# A nanobody at the surface of *Embleya* arsenate reductase

The starting design was a 122-residue nanobody that sat against arsenate reductase from *Embleya* using its three complementarity-determining regions (CDRs) and part of its framework. All structures and binding effects described here were computed, not measured.

Target sequence: MEVWLNPACSKCRAAVDLLDAEGASYTVRRYLEEPPSGAGIEAVLGRLGLEPWDFTRLGEAVAAELGIADWGREAGDRARWVAALAAHPVLIQRPIITADDGHAVVGRSPEAVRSVLG

Starting nanobody: QVQLVESGGGSVQAGGSLRLSCAASGSTSNIRFMGWYRQAPGKQRELVAAILSNGDTNYADFVKGRFTISRDNAKNTVYLQMNSLKPEDTAVYYCKAIVLEDRRLAEHEAYWGQGTQVTVSS

Structure prediction before any mutation:
């Protein structure tokens, strides 16, 4: 089980507190310090079952600078969104928890975090 | 809301085969993952096989090519073909689904079936 987190994020702390309480074993990736590649972002989107616009933090300053909220959200637009997330990892919603069974969730609710447990 | 119903369990001699089915009903278009887990008496529930919405599969190491997971999207059903069964495969087999409950919030939730018994005699 791997957790992409920002230590300053309260939802990230709540997620790891729940995992610790359940006795889960996990590794941490500080994705702002170790940014994922475009390929890594595509892989995690496949595990999430999401499109890149589903987990983009539109409230970030760089989102406004790019005008990303106005970009197309069709299959032909995916590559542009993935490239923006790779170039600007602050745009990636967190935490992301990849379960041992291969699915992933955005761990911002107790229900999502519990779904990664066997 | 998703409901999962397992079927196809039963008793078989070692070396035999069984095919498990898990039929999903309700809001099935939001399913992102389906998988099989098993639990033998006194043991923790463990992954057997899983299939993601993109078709990628994941197998536990103990499967060693004996089991195959597959999906029929028209019937919202996943199958576990179990070949070369061993007594150590005796367990209750559970179906799990991960459902995207709210796409805007990227909120996922797990649903479990009630389980089906598989018994493999030597």
């Amino acid at each position: 089980m791997e957790v992409w987190l920002n230590p300053a994020c309260s939802k990230c702390r709540a997620a790891v507190d729940l995992l610790d309480a359940e006795g889960a074993s996990y590794t941490v990736r500080r994705y702002l310090e170790e940014p994922p590649s475009g390929a890594g972002i595509e892989a995690v989107l496949g595990r999430l079952g999401l499109e890149p616009w589903d987990f983009t933090r539109l409230g970030e300053a760089v989102a406004a600078e790019l005008g990303i909220a106005d970009w197309g959200r069709e299959a032909g637009d995916r590559a542009r969104w993935v490239a923006a997330l790779a170039a600007h990892p602050v745009l990636i919603q967190r935490p992301i928890i990849t379960a041992d069974d291969g699915h992933a969730v955005v761990g911002r609710s107790p229900e999502a975090v519990r779904s990664v447990l066997g | 809301q998703v409901q999962l119903v397992e079927s196809g369990g039963g008793s078989v001699q070692a070396g035999g085969s069984l095919r498990l089915s898990c039929a999903a009903s309700g809001s099935t278009s939001n399913i992102r993952f389906m998988g099989w887990y098993r639990q033998a008496p006194g043991k923790q529930r463990e992954l057997v096989a899983a299939i993601l919405s993109n078709g990628d599969t994941n197998y536990a190491d103990f499967v060693k090519g004996r089991f195959t997971i597959s999906r029929d999207n028209a019937k919202n059903t996943v199958y576990l073909q179990m070949n070369s069964l061993k007594p150590e495969d005796t367990a209750v087999y559970y179906c799990k689904a991960i459902v995207l409950e709210d796409r805007r919030l990227a909120e996922h939730e797990a649903y479990w079936g009630q389980g089906t018994q598989v018994t493999v005699s030597s």

Residues are numbered sequentially along each chain rather than by an antibody scheme. The binder's Phe33, Tyr37, Leu47, Asn58 and Lys96 gathered around target Asp101, while its Phe33, Leu52 and Ile98 lay against target His103. CDR3 also reached Leu50, Asp54, Val105, Val106 and Ser115 of the target. Each variant was built on the best design so far, called the template.

## CDR3 and the surface around target His103

Computationally, the binder carrying A106G bound far less favorably than the starting template. Ala106 in CDR3 had rested on target Val106, which glycine only grazed, and binder Lys96 lost its hydrogen bond to the backbone of target Leu117. Removing the methyl group probably both weakened a hydrophobic contact and loosened the loop.

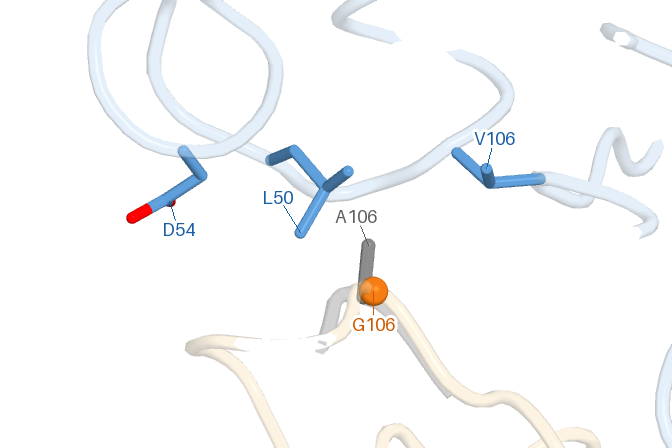
A106G near target Leu50, Asp54 and Val106, with the old side chain in gray, the new in orange and target residues in blue. Each close-up shows one of several predicted models, with close polar atoms joined by dashes; only those that persist from model to model count as bonds in the text.

The F33Y/I98L variant's predicted binding fell far short of the template's. Phe33 in CDR1 had lain against target Asp101 and His103, and Ile98 in CDR3 against the same histidine. The variant could not be placed reliably, so neither the added hydroxyl nor the shifted branch point could be singled out.

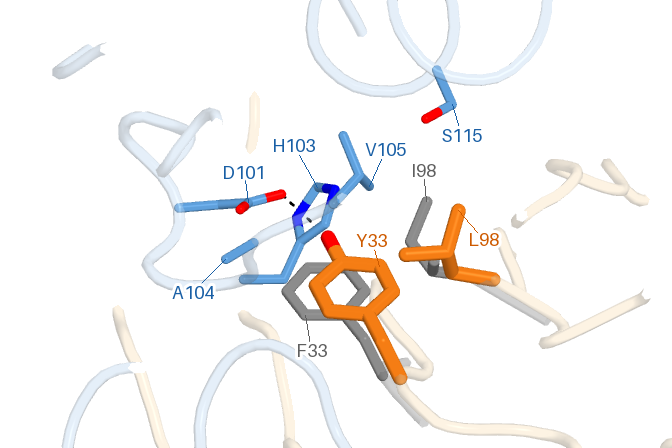
F33Y and I98L beside target Asp101, His103 and Ser115.

With the template as the baseline, K96L and R103Y together sharply lowered predicted affinity. Both CDR3 residues had formed salt bridges, Lys96 with target Asp101 and Arg103 with target Asp54, and the lysine had also bonded to the backbone of target Ser115 and Leu117. No dependable pose emerged, but the loss of positive charge facing these acids was a plausible cause.

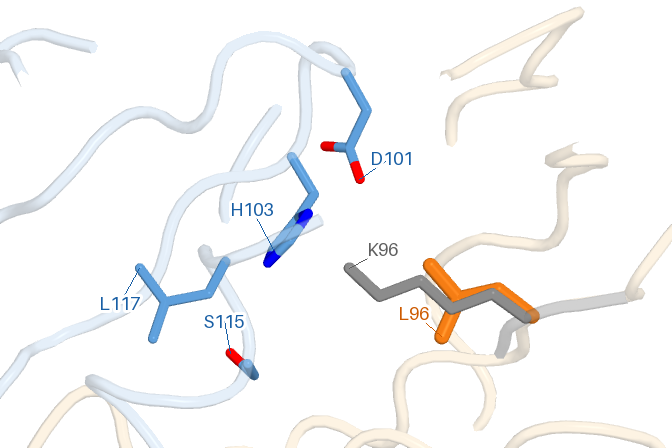
K96L, laid onto the earlier design's pose, with target Asp101, His103, Ser115 and Leu117.

Introducing L100Y and A110L in CDR3 produced a steep decline in modelled binding. Binder Leu100 had touched target Leu50, and binder Ala110 had sat against target Ser115. Either larger side chain might have crowded the interface, although the variant's position was too uncertain to tell.

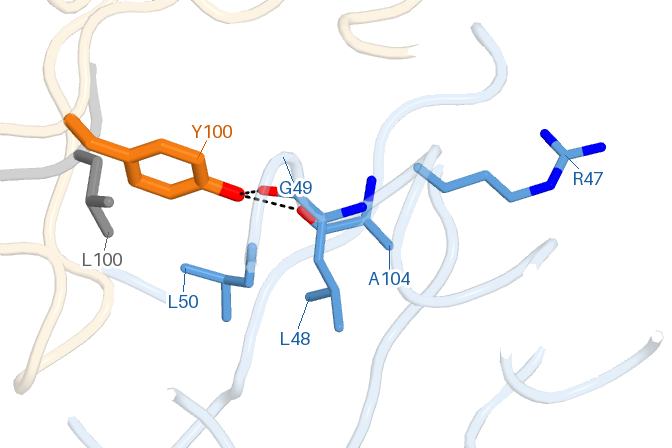
L100Y near target Leu48, Gly49 and Leu50.

The predicted affinity conferred by E107Y trailed the template's by a wide margin. Glu107 in CDR3 had lain near target Glu111, so removing its charge might have relieved a repulsion. That contact did not explain the result, and the tyrosine variant gave no trustworthy pose. The starting design remained the template.

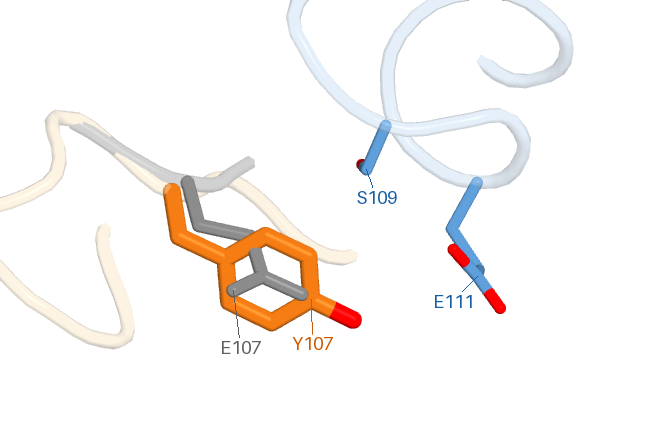
E107Y beside target Ser109 and Glu111.

The I98V variant was classified by prediction as affinity-enhancing. Valine kept this CDR3 position's contact with target His103, and framework Arg45 gained a hydrogen bond to the backbone of target Gly118. A side chain one carbon smaller, but still nonpolar and β-branched, may have let the binder settle more closely. This variant became the template.

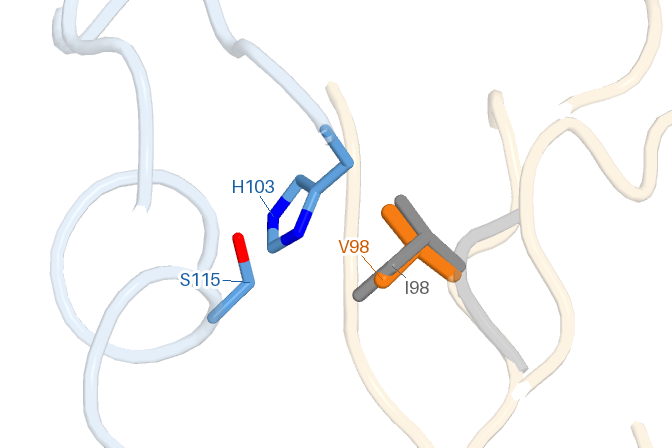
I98V with target His103 and Ser115.

## The three loops and the target's strands and helices

In the calculations, the binder carrying F33Y, L52I, K96R and A106L compared very unfavorably with the template. The swaps altered contacts with target Asp101 and His103, as well as those of binder Leu52 with target Arg47 and binder Ala106 with target Val106. Without a reliable structure, the loss could not be apportioned among them.

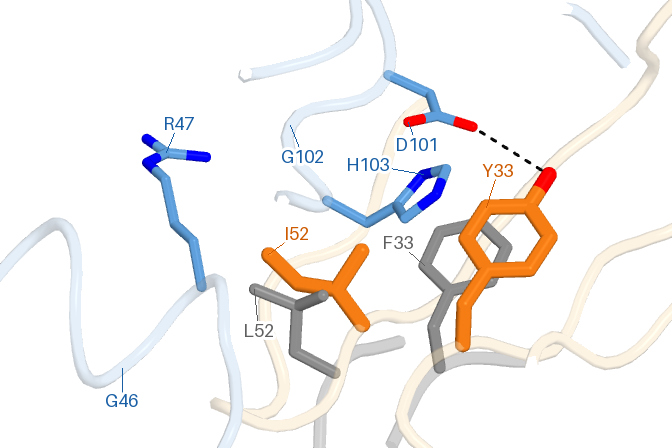
L52I and F33Y near target Arg47, Asp101 and His103.

The N30G/D56M/H108W/E109Y variant outperformed the template in predicted binding. In CDR2, Met56 leaned on target Arg47, where aspartate had made no lasting contact. In CDR3, His108 had touched target Val105 and hydrogen-bonded to the backbone of target Leu48. Trp108 gave up that bond but spread over target Leu48, Val105 and Ala112, a nonpolar patch suited to its larger ring, and kept a main-chain hydrogen bond to the alanine.

Binder Tyr109 lay against target Glu111 as glutamate had, but without a like charge. Binder position 30 had no persistent contact in either form, and binder Leu100 lost touch with target Leu50. The added packing plausibly helped, though no swap was isolated, and all four passed into the new template.

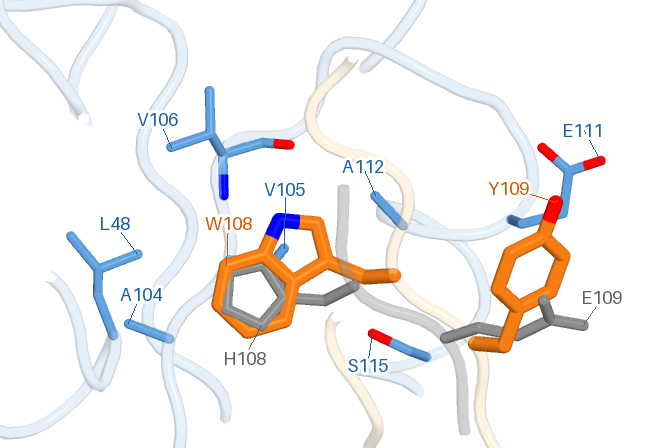
H108W and E109Y with target Leu48, Val105, Glu111 and Ala112.

Relative to that template, F33Y with V98N greatly reduced computed affinity. Both positions kept their partners and added hydrogen bonds, binder Tyr33 to target Asp101 and binder Asn98 to target His103 and Ser115. However, binder Lys96 lost its salt bridge to Asp101. The new bonds may not have repaid that loss and the cost of taking polar groups out of water.

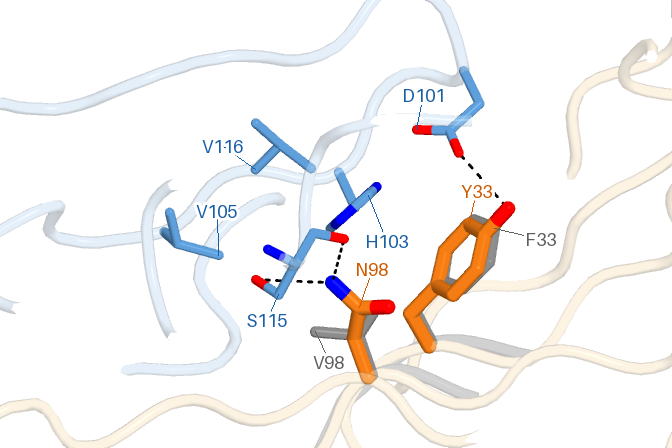
V98N and F33Y among target Asp101, His103 and Ser115.

## CDR3 from target Asp54 to Ser115

Introducing R103H brought essentially no shift in predicted binding. Binder Arg103 had touched target Leu50 and formed a salt bridge with target Asp54, whereas histidine simply rested against the aspartate. Binder Ala106 also exchanged its contact with target Val106 for one with target Arg108. This salt bridge appeared dispensable, but the template kept its arginine.

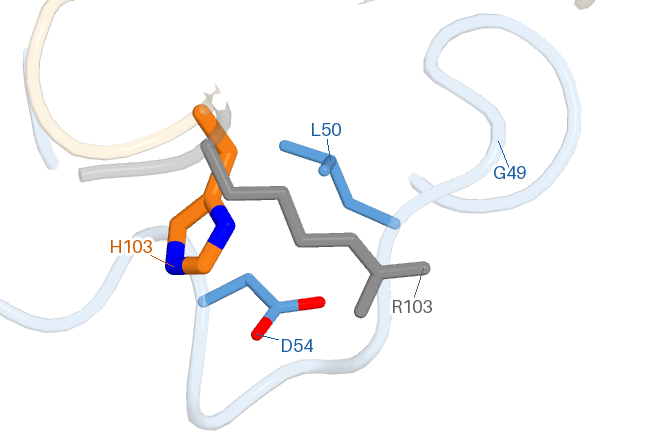
R103H near target Gly49, Leu50 and Asp54.

The modelled affinity conferred by A106L and E107L exceeded that of the template. Where alanine had reached only target Val106, binder Leu106 also met target Leu50. Binder Trp108 gained contacts with both, and binder Val98 with target Ser115. Binder Leu107, like the glutamate before it, merely brushed target Ser109. The contacts suggested a fuller hydrophobic cluster, although removing the charge could also have contributed. Both swaps were carried forward.

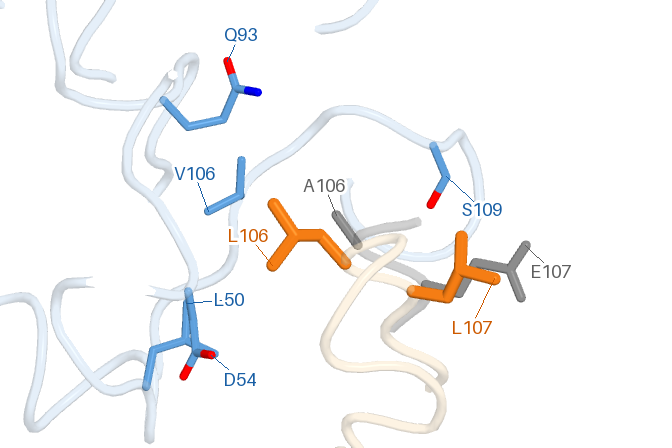
A106L and E107L with target Leu50, Val106 and Ser109.

The V98Y variant was predicted to be strongly affinity-reducing. Binder Val98 had fitted against target His103 and Ser115. Tyrosine additionally reached target Val116 and hydrogen-bonded to target Asp101 and the Ser115 backbone. Yet the binder's Lys96 salt bridge disappeared, and framework Tyr37 and Arg45 lost their contacts with target Gly118. The bulky ring seemed to gain its interactions at its neighbors' expense.

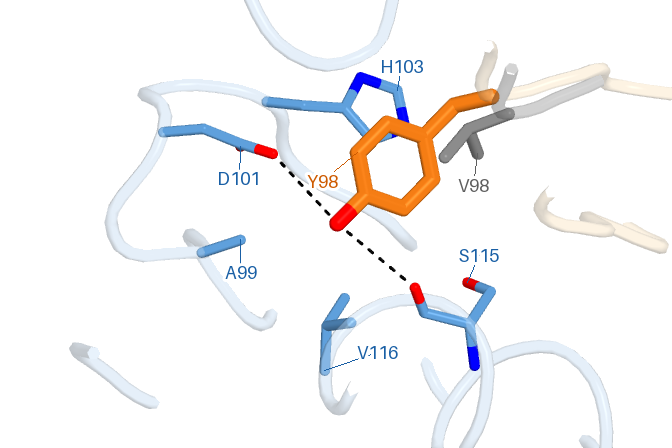
V98Y among target Asp101, His103, Ser115 and Val116.

Computationally, the binder carrying L107P bound less favorably than the template. The faint contact with target Ser109 vanished, and binder Trp108 no longer reached target Leu50 or Val106. Proline restricts the backbone and probably bent CDR3 enough to disturb the adjacent tryptophan.

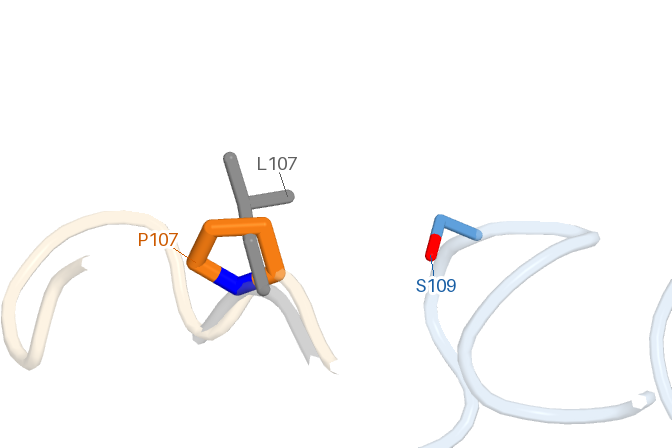
L107P beside target Ser109.

The V98Y/L106N variant's expected binding fell far below the template's. Binder Val98 had contacted target His103 and Ser115, and binder Leu106 had covered target Leu50 and Val106. The new contacts could not be established. Asparagine seemed ill suited to that nonpolar patch, but V98Y alone had already caused a large predicted loss. The template was unchanged.

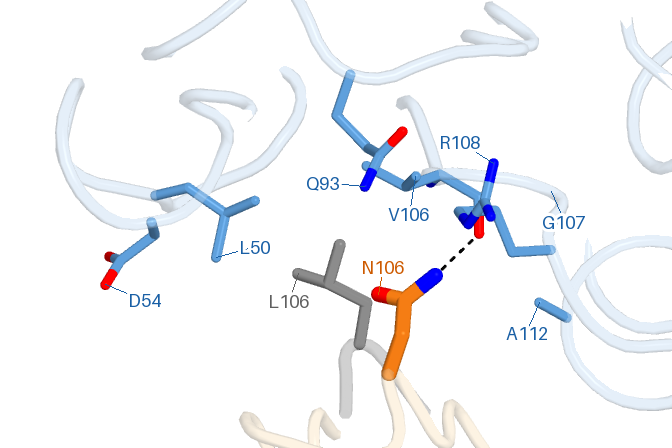
L106N near target Leu50, Asp54 and Val106.

## The target edge from Gly46 to Asp54

Against the template baseline, N54D in CDR2 lowered predicted affinity. Asparagine had sat against target Gly46, which aspartate scarcely reached. Binder Leu52 and Met56 lost contact with target Arg47, the leucine meeting target His103 instead, and binder Asn58 lost its bond to the backbone of target Asp100. Despite the nearby arginine, the negative charge apparently unsettled CDR2, and the swap was not retained.

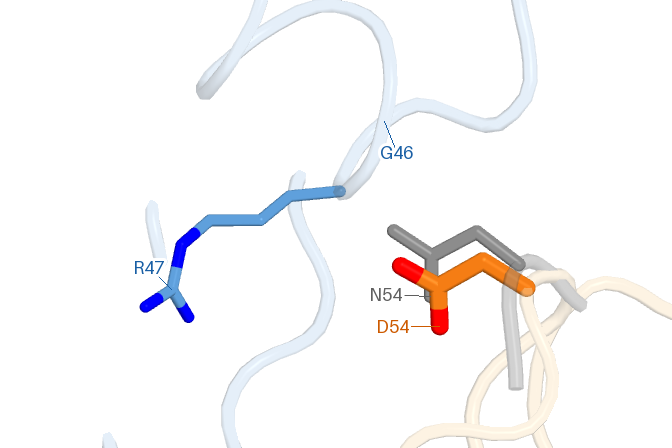
N54D with target Gly46 and Arg47.

Introducing R103Q left modelled binding about where it was. In place of arginine's salt bridge, the binder's glutamine hydrogen-bonded to target Asp54 and lay against it and target Leu50, while binder Leu106 lost its contact with that leucine. As with histidine, other contacts seemed able to stand in for the charge pair. The template stayed as it was.

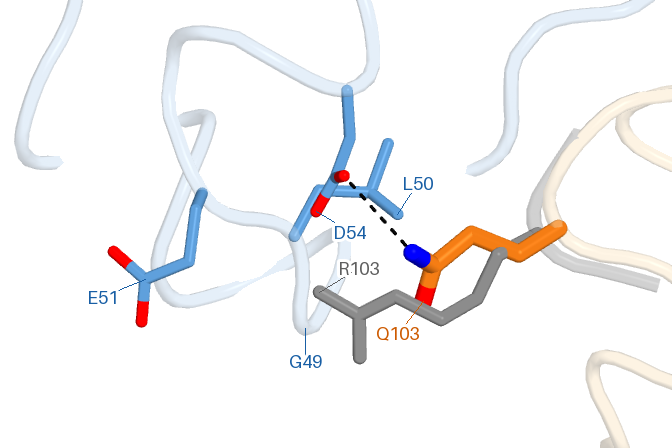
R103Q near target Leu50, Glu51 and Asp54.

## The assembled interface

The best design carried N30G, D56M, I98V, A106L, E107L, H108W and E109Y. It was predicted to bind far better than the starting nanobody, and its interface was modelled with confidence.

Final nanobody: QVQLVESGGGSVQAGGSLRLSCAASGSTSGIRFMGWYRQAPGKQRELVAAILSNGMTNYADFVKGRFTISRDNAKNTVYLQMNSLKPEDTAVYYCKAVVLEDRRLLLWYAYWGQGTQVTVSS

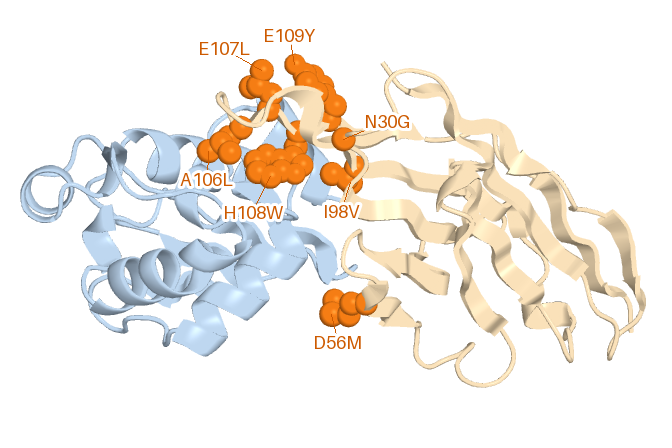
The final complex, with the target in pale blue, the binder in pale orange and side chains that differ from the start as orange spheres.

The predictions favored a binder that preserved the polar network around target Asp101, with Lys96 supplying the salt bridge and Tyr37 and Asn58 the hydrogen bonds. Beside target His103, they favored a small, nonpolar valine at binder position 98 and retained Phe33, although tyrosine at 33 was never tested alone. Hydrophobic bulk suited binder positions 106 and 108, where leucine and tryptophan covered target Leu48, Leu50, Val105 and Val106. These residues, like the binder's Met56, Leu107 and Tyr109, were favored as parts of combinations. Binder position 103 was permissive, accepting arginine, histidine or glutamine opposite target Asp54.

On the same predictions, the binder substitutions to avoid were tyrosine at 98, glycine at 106, tyrosine or proline at 107, and aspartate at 54. Extra hydrogen bonds were a poor exchange whenever they came with the loss of the salt bridge between binder Lys96 and target Asp101.